# Designing a nanobody against a DUF2508 domain-containing protein

A tyrosine, met by framework, CDR2 and CDR3 residues of the starting nanobody, stands out in a helical site on the target, a DUF2508 domain-containing protein from Eubacteriales. Hydrophobic and charged side chains surround it. All structures and binding effects here are computed, and none has been measured in a laboratory.

Target sequence: MEISLNKALNNVVKTSEAKALASERVILLKEIEKVKGELQKAYKNFDYVNDSLMVDYYTYQIKAYETMFEFLIKKAKTMGINEL

Starting nanobody: EVQVVESGGGLVQPGGSLRLSCAASGFSDPFSSYAVAWYRQAPGNQHERVAIITTLLLAFYRDSVKGRFTISRDNAKNTGYLQMNSLKSEDTAVYYCATARDSVALLRREYAYWGQGTQVTVSS

In silico complex, binder last:
């Protein structure tokens, strides 16, 4: 009886941990897609810029998002997500 | 000695397709550490960036070619590609392959190594 109860409790913990990991993976993938979308918008907007301050703005914005993208890709690899 | 050489240009009818290649050699760092962009220049116009593929394999396109052009790269062959489908007369230009060590290279002057260009002509 105690062995059966302990196994049931361990299964609940494992199930909760599996759900938390799956949710963390979904959140990470959504963050990656958001950063890709922001990069696409920044590259598009840059094509229409004719003001030097706005050139600087998009240059910095793109550099920041490229860095965030690399960070998120590395984080995904540590979680076992290898095909992005 | 760094070399960048384009090929695959030519004369094509509207709606046709061409595939441009960009063969790179002589880089002191791996080709995979360079961003690759395709620029084009029509007579009387400035160079405009058509597409870029980053060192992280992200691809971005000018609005006028999005959905019709695809940039890609084969790092093992030190080669970049531009697949051009549904070509229009306004796509007529000399196409240049350009490479930059910085993965974020927005300005033409940040591209240190350029090919001599390949002509693409779209006409009836």
């Amino acid at each position: 009886m105690e062995i059966s109860l302990n196994k049931a409790l361990n299964n609940v913990v494992k199930t909760s941990e599996a759900k938390a990991l799956a949710s963390e993976r979904v959140i990470l993938l959504k963050e990656i897609e958001k950063v890709k979308g922001e990069l696409q918008k920044a590259y598009k907007n840059f094509d229409y810029v004719n003001d030097s301050l706005m050139v600087d703005y998009y240059t910095y914005q793109i550099k920041a998002y490229e860095t965030m993208f690399e960070f998120l890709i590395k984080k995904a690899k540590t979680m076992g997500i290898n095909e992005l | 000695e760094v070399q960048v050489v384009e090929s695959g240009g030519g004369l094509v009818q509207p709606g046709g397709s061409l595939r441009l290649s960009c063969a790179a050699s002589g880089f002191s760092d791996p080709f995979s550490s360079y961003a690759v962009a395709w620029y084009r220049q029509a007579p009387g116009n400035q160079h405009e960036r058509v597409a870029i593929i980053t060192t992280l394999l992200l691809a971005f396109y000018r609005d006028s070619v999005k959905g019709r052009f695809t940039i890609s790269r084969d790092n093992a062959k030190n080669t970049g590609y531009l697949q051009m489908n549904s070509l229009k007369s306004e796509d007529t230009a000399v196409y240049y392959c350009a490479t930059a060590r910085d993965s974020v290279a927005l300005l033409r002057r940040e591209y240190a190594y350029w090919g001599q260009g390949t002509q693409v002509t779209v006409s009836s």

Numbering is sequential along each chain and follows no antibody scheme. Each design is made from and compared with the reference, the best design so far.

## 1. L58V

What happens when the binder's Leu58, in CDR2, is shortened?

Prediction: L58V is inferior by the score. Leu58 lies against the target's Lys36 and Phe69, which valine may struggle to reach, though the variant has no reliable pose to confirm this.

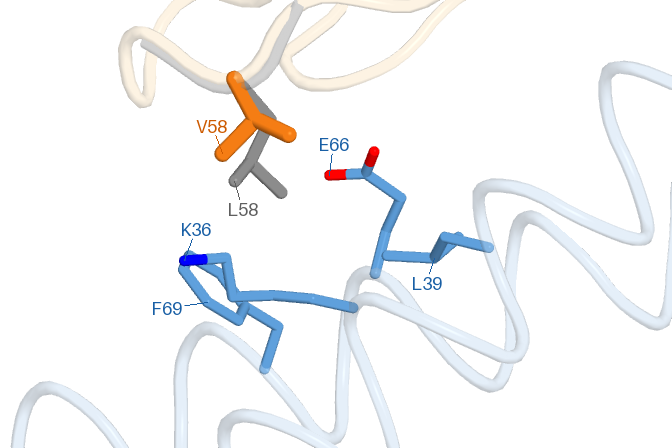
L58V laid onto the earlier pose near target Lys36 and Phe69, with the old side chain gray, the new one orange and target residues blue. Here and below, any dashes link polar atoms that lie close in one sampled model; the discussion ignores those that don't recur across predictions.

## 2. L56R/V104R

How do arginines fare in CDR2 and CDR3?

Prediction: L56R/V104R has far lower predicted affinity. The binder's Leu56 contacts target Phe69 and Glu70, and its Val104 contacts target Ile62, Lys63 and Glu66. The variant cannot be placed with confidence. Despite the nearby glutamates, either long, charged side chain may disrupt packing.

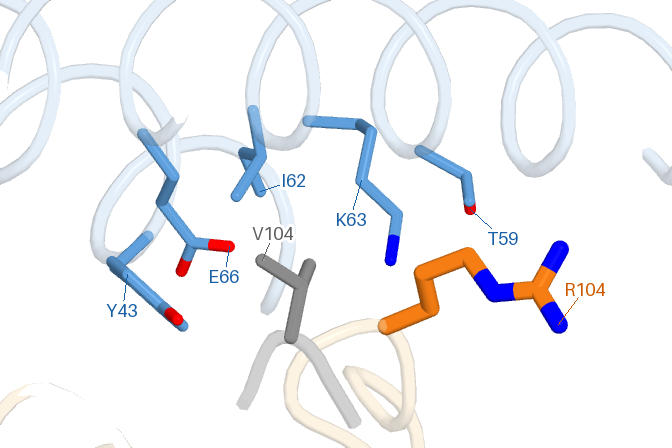
V104R near target Ile62, Lys63 and Glu66.

## 3. T54N/L56V

What follows from an amide at binder position 54 and valine at 56?

Prediction: T54N/L56V is predicted to impair binding. In CDR2, Thr54 only grazes target Tyr43 and Glu66, while Leu56 rests on target Phe69 and Glu70. Valine might sacrifice that packing, but the pose is uncertain and neither substitution is isolated.

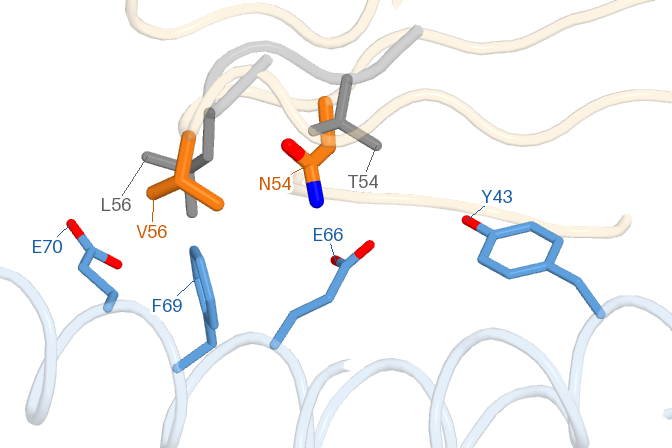
T54N/L56V with target Tyr43, Glu66, Phe69 and Glu70.

## 4. F60Y/D102Q

Suppose CDR2 gains a hydroxyl and CDR3 loses a charge: what results?

Prediction: F60Y/D102Q leaves predicted affinity about level. Tyr60 keeps phenylalanine's contacts with target Leu39, Gln40 and Tyr43 and adds a hydrogen bond to Glu66. Gln102 gives up the salt bridge to target Lys63, and the binder's Asp63 loses its bridge to target Lys44. Gains and losses may cancel, and the reference stays.

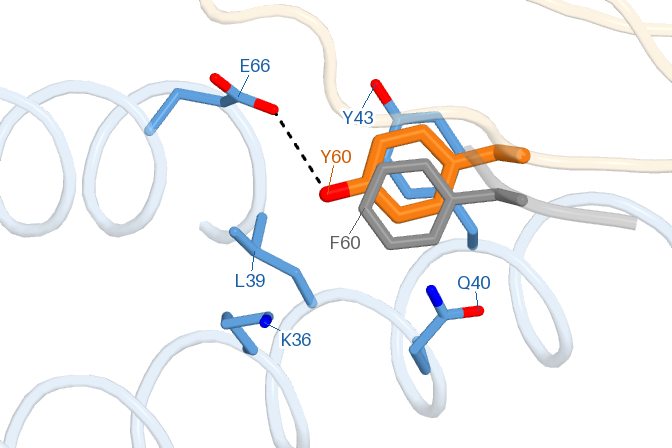
F60Y among target Leu39, Gln40, Tyr43 and Glu66.

## 5. I52L/L58F

What comes of two exchanges between hydrophobic residues in CDR2?

Prediction: I52L/L58F is far inferior by the score. Ile52 originally meets target Tyr43, and Leu58 meets target Lys36 and Phe69. No dependable pose emerges. Since both positions remain nonpolar, shape probably matters at one or both.

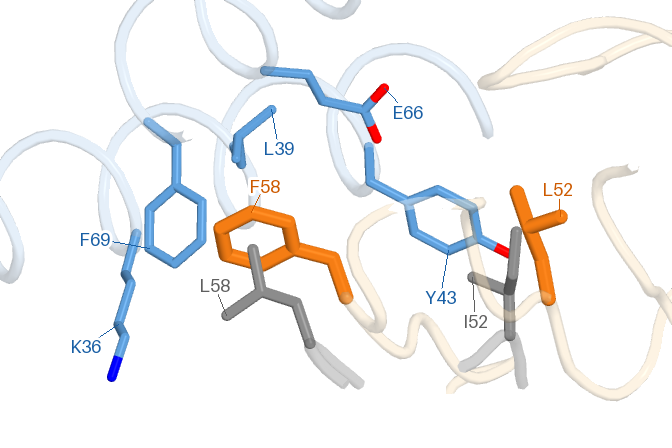
I52L/L58F beside target Lys36, Tyr43 and Phe69.

## 6. L58W

How does tryptophan do at binder position 58?

Prediction: L58W is predicted to impair binding greatly. The indole may be too bulky for leucine's place against target Lys36 and Phe69, although its own position is unresolved.

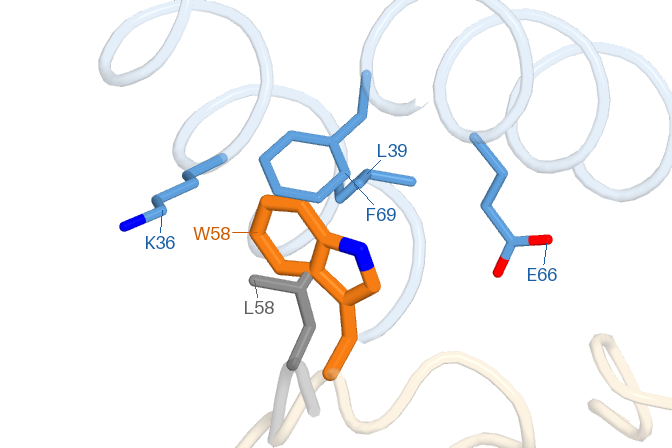
L58W near target Lys36, Leu39 and Phe69.

## 7. L107F

What does an aromatic ring do at CDR3 position 107?

Prediction: With L107F, predicted affinity is lower. Leu107 nestles against target Phe46 and Val55. A rigid ring may fit there less readily, but no trustworthy pose is available to check.

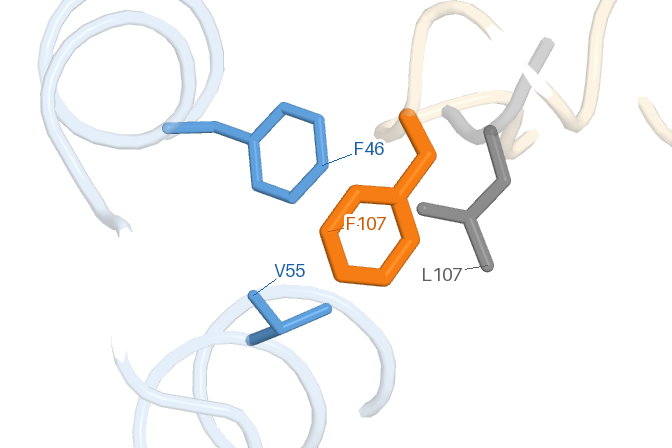
L107F with target Phe46 and Val55.

## 8. V104W/L106I

How does CDR3 respond to added bulk and altered branching?

Prediction: V104W/L106I is inferior by the score. Val104 sits against target Ile62, Lys63 and Glu66, and Leu106 against target Tyr43, Phe46, Thr59 and Ile62. Crowding by tryptophan is plausible, but the variant's placement is uncertain and isoleucine could contribute.

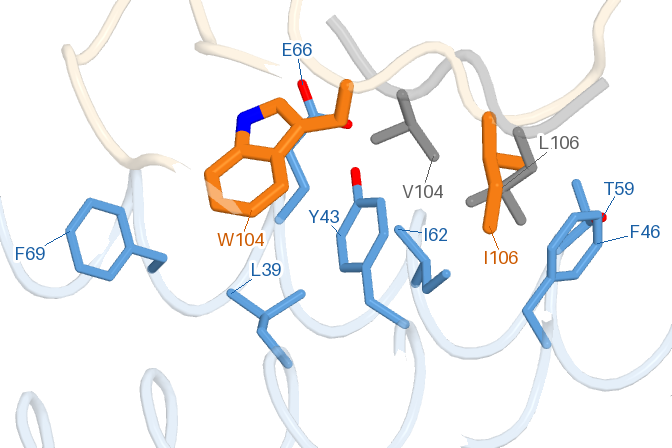
V104W/L106I among target Tyr43, Phe46, Ile62 and Glu66.

## 9. F60M/L106V

What if methionine replaces the ring at binder position 60 while Leu106 shrinks?

Prediction: F60M/L106V is about equal by the score. Met60 retains target Leu39 and Tyr43 but not Gln40, and Val106 retains target Phe46 and Ile62 but not Tyr43 or Thr59. New contacts, including a hydrogen bond from framework Arg49 to target Tyr43, may compensate. The pair is not adopted.

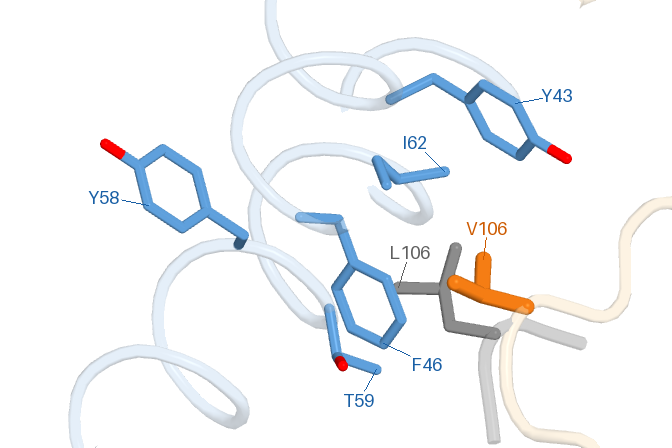
L106V near target Tyr43, Phe46, Thr59 and Ile62.

## 10. S103T

Does an extra methyl at CDR3 position 103 matter?

Prediction: S103T leaves predicted binding essentially unchanged. Serine only brushes target Glu66, whereas threonine forms a hydrogen bond with it. That bond may merely replace one to water, and serine stays.

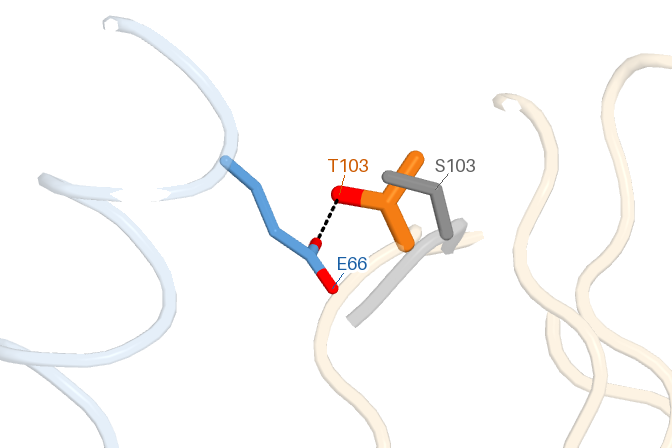
S103T beside target Glu66.

## 11. L107M

How does methionine fare at binder position 107?

Prediction: L107M roughly ties the reference by the score and is not kept. Like leucine, methionine contacts target Phe46 and Val55. Given the phenylalanine result, this patch seems to prefer a flexible, nonaromatic side chain.

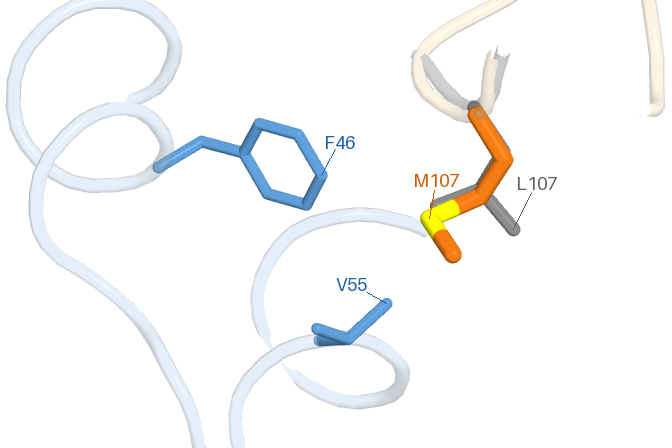
L107M with target Phe46 and Val55.

## 12. I52A

What happens when the binder's Ile52 is trimmed to a methyl group?

Prediction: I52A lowers predicted affinity. The variant has no well-defined pose, but alanine probably cannot reproduce isoleucine's packing against the ring of target Tyr43.

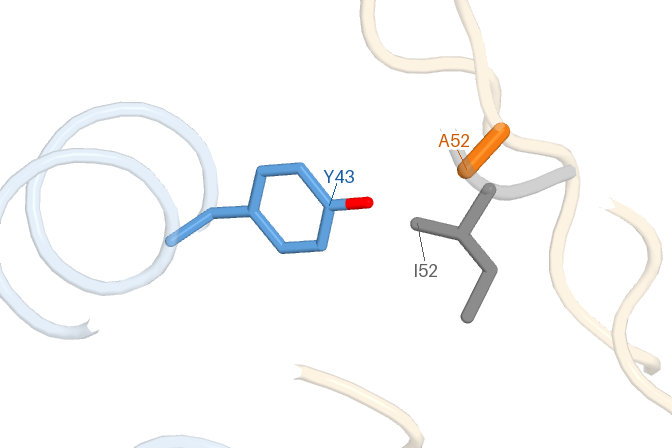
I52A beside target Tyr43.

## 13. L58D/D102T

What if CDR2 acquires an aspartate while CDR3 gives one up?

Prediction: L58D/D102T has about the same predicted affinity. Asp58 forms a salt bridge with target Lys36 and loses leucine's contact with Phe69, while Thr102 lacks the bridge to target Lys63. The pose shifts, bringing binder Leu56 onto target Ile73 and Leu84. Charge pairing may offset lost packing, and the reference stands.

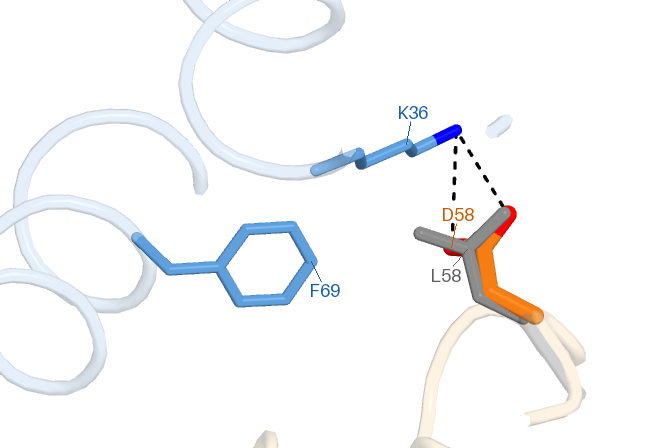
L58D near target Lys36 and Phe69, with the old binder laid onto the new pose.

## 14. I52S/L58V

What results from making two CDR2 side chains smaller together?

Prediction: For I52S/L58V, predicted affinity is far lower. The original residues cover target Tyr43, Lys36 and Phe69, and the variant cannot be positioned reliably. I52A and L58V were each unfavorable alone, so two packing losses may be adding up.

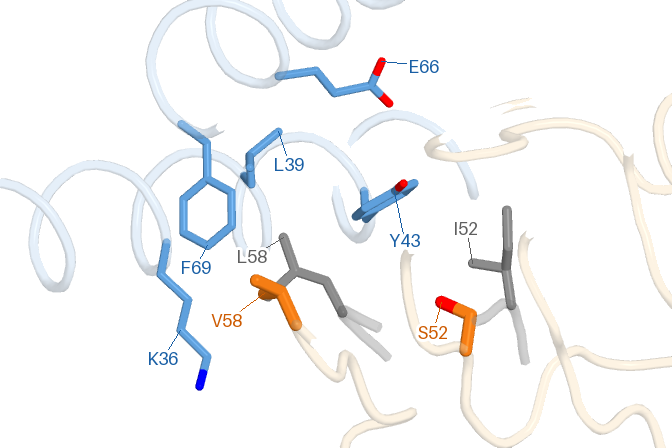
I52S/L58V with target Lys36, Tyr43 and Phe69.

## 15. S33N/L106V

How does valine at binder position 106 combine with asparagine in CDR1?

Prediction: S33N/L106V is superior by the score and becomes the reference. Neither serine nor asparagine at 33 touches the target consistently. Val106 keeps target Phe46 and Ile62 while releasing Tyr43 and Thr59. These contacts do not explain the gain, and neither substitution can be credited alone.

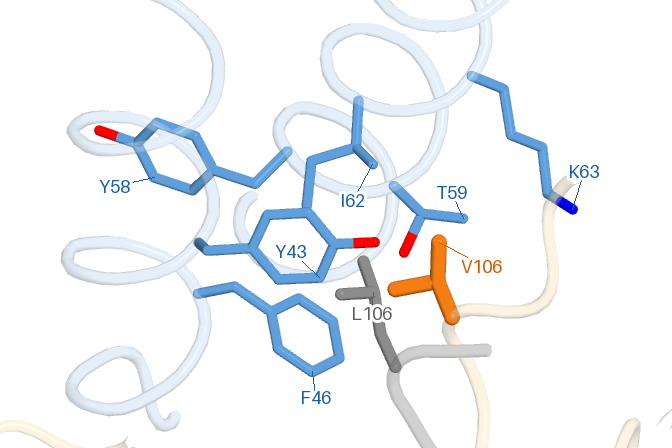
L106V among target Tyr43, Phe46, Thr59 and Ile62.

## 16. I52D

What does a carboxylate do at binder position 52?

Prediction: I52D is predicted to impair binding. Aspartate still touches target Tyr43 and adds a hydrogen bond to it, but contacts rearrange elsewhere, with binder Asp63 losing its hydrogen bond to target Tyr48. Partly burying a charge may cost more than the new bond returns.

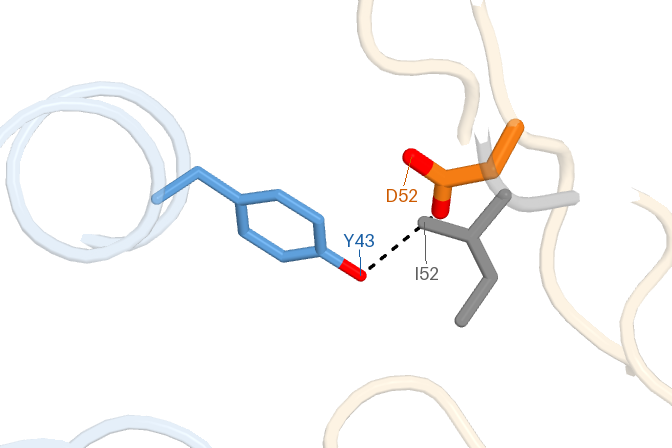
I52D beside target Tyr43.

## 17. L56N

How does a small amide compare with leucine at CDR2 position 56?

Prediction: L56N has higher predicted affinity and is carried forward. Asn56 keeps the contact with target Phe69, drops that with Glu70 and forms a hydrogen bond to Glu66. A polar group shaped much like leucine may suit this boundary between aromatic and acidic residues.

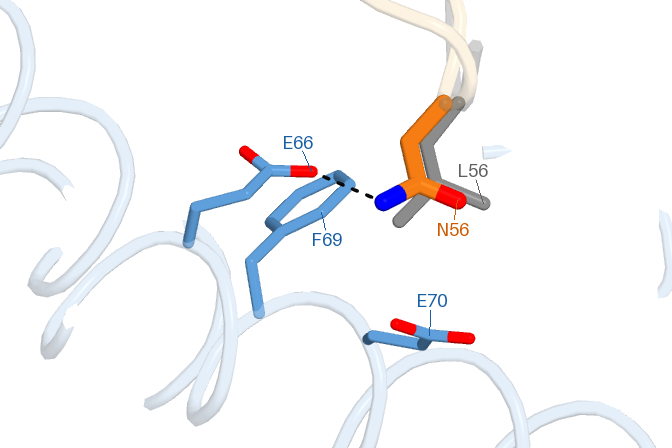
L56N with target Glu66, Phe69 and Glu70.

## 18. Y111G

What follows from removing the side chain at CDR3 position 111?

Prediction: Y111G is predicted to improve binding greatly and joins the reference. Neither residue makes lasting contact with the target, so the effect appears indirect. Binder Arg108 gains a salt bridge to target Asp56, while binder Val104 and Leu107 reach target Thr59 and Tyr43, respectively. Some packing disappears, including that of binder Arg49 on target Tyr43. Glycine may let the loop settle differently.

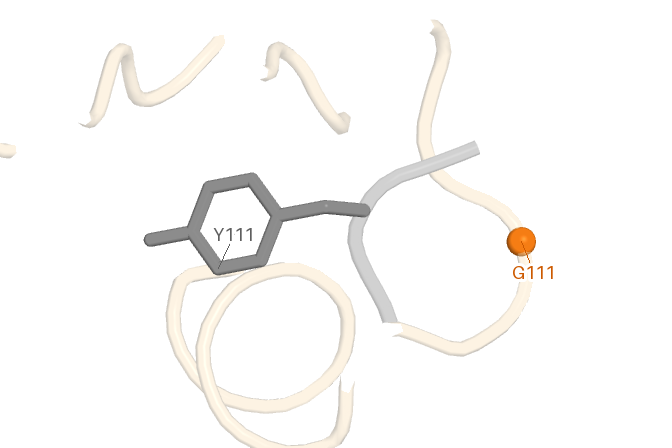
Y111G, with the old binder laid onto the new pose and no target residue close enough to draw.

## 19. P30S/A59T

What do added hydroxyls in CDR1 and CDR2 bring?

Prediction: P30S/A59T makes little difference by the score and is not retained. Binder position 30 has no persistent target contact, and position 59 only skims target Gln40 before and after, which may explain the indifference.

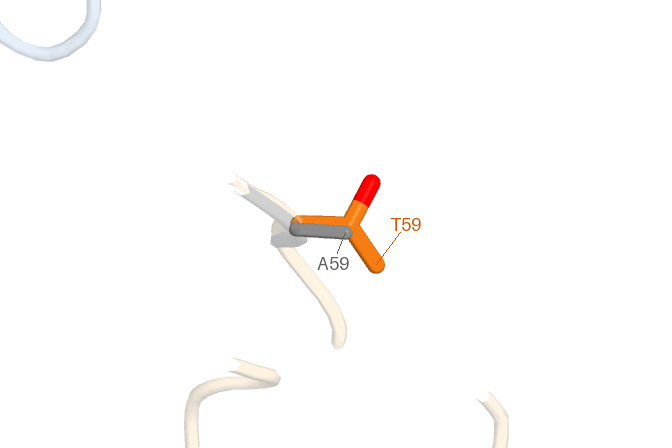
A59T, with no target residue close enough to draw.

## What this target wants from a binder

The best is design 18, carrying S33N/L56N/L106V/Y111G. It is far superior to the start by the score, and its interface is predicted with confidence.

Final sequence: EVQVVESGGGLVQPGGSLRLSCAASGFSDPFSNYAVAWYRQAPGNQHERVAIITTNLLAFYRDSVKGRFTISRDNAKNTGYLQMNSLKSEDTAVYYCATARDSVAVLRREGAYWGQGTQVTVSS

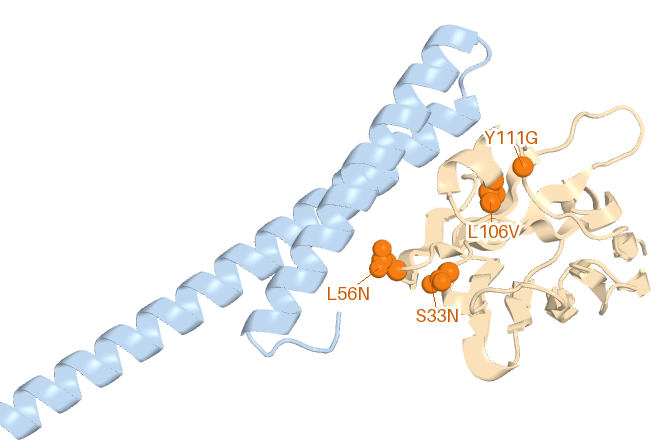
The final complex, with the target pale blue, the binder pale orange and side chains that differ from the start as orange spheres.

The predictions favor closely fitted hydrophobic side chains around target Tyr43, supplied by the binder's Ile52, Phe60 and Leu107. Leu107 also meets target Phe46, and binder Leu58 covers target Lys36 and Phe69. Methionine is tolerated at binder position 107. Alongside other substitutions, so are tyrosine or methionine at 60 and aspartate at 58.

Around this core, the models favor complementary polar groups. Binder Arg49, Asp63, Asp102 and Arg108 pair with target Asp47, Lys44, Lys63 and Asp56, respectively. Asparagine is preferred at binder position 56, against target Phe69, although in the final model it is binder Ser103 that bonds to target Glu66. The favored CDR3 keeps a compact Val104 on target Thr59 and Lys63 and has glycine at 111, while its Val106 shows a benefit only together with Asn33.

The predictions argue against alanine or aspartate at binder position 52, valine or tryptophan at 58, and phenylalanine at 107. Large residues at 104 are also suspect, though they appear only in paired substitutions.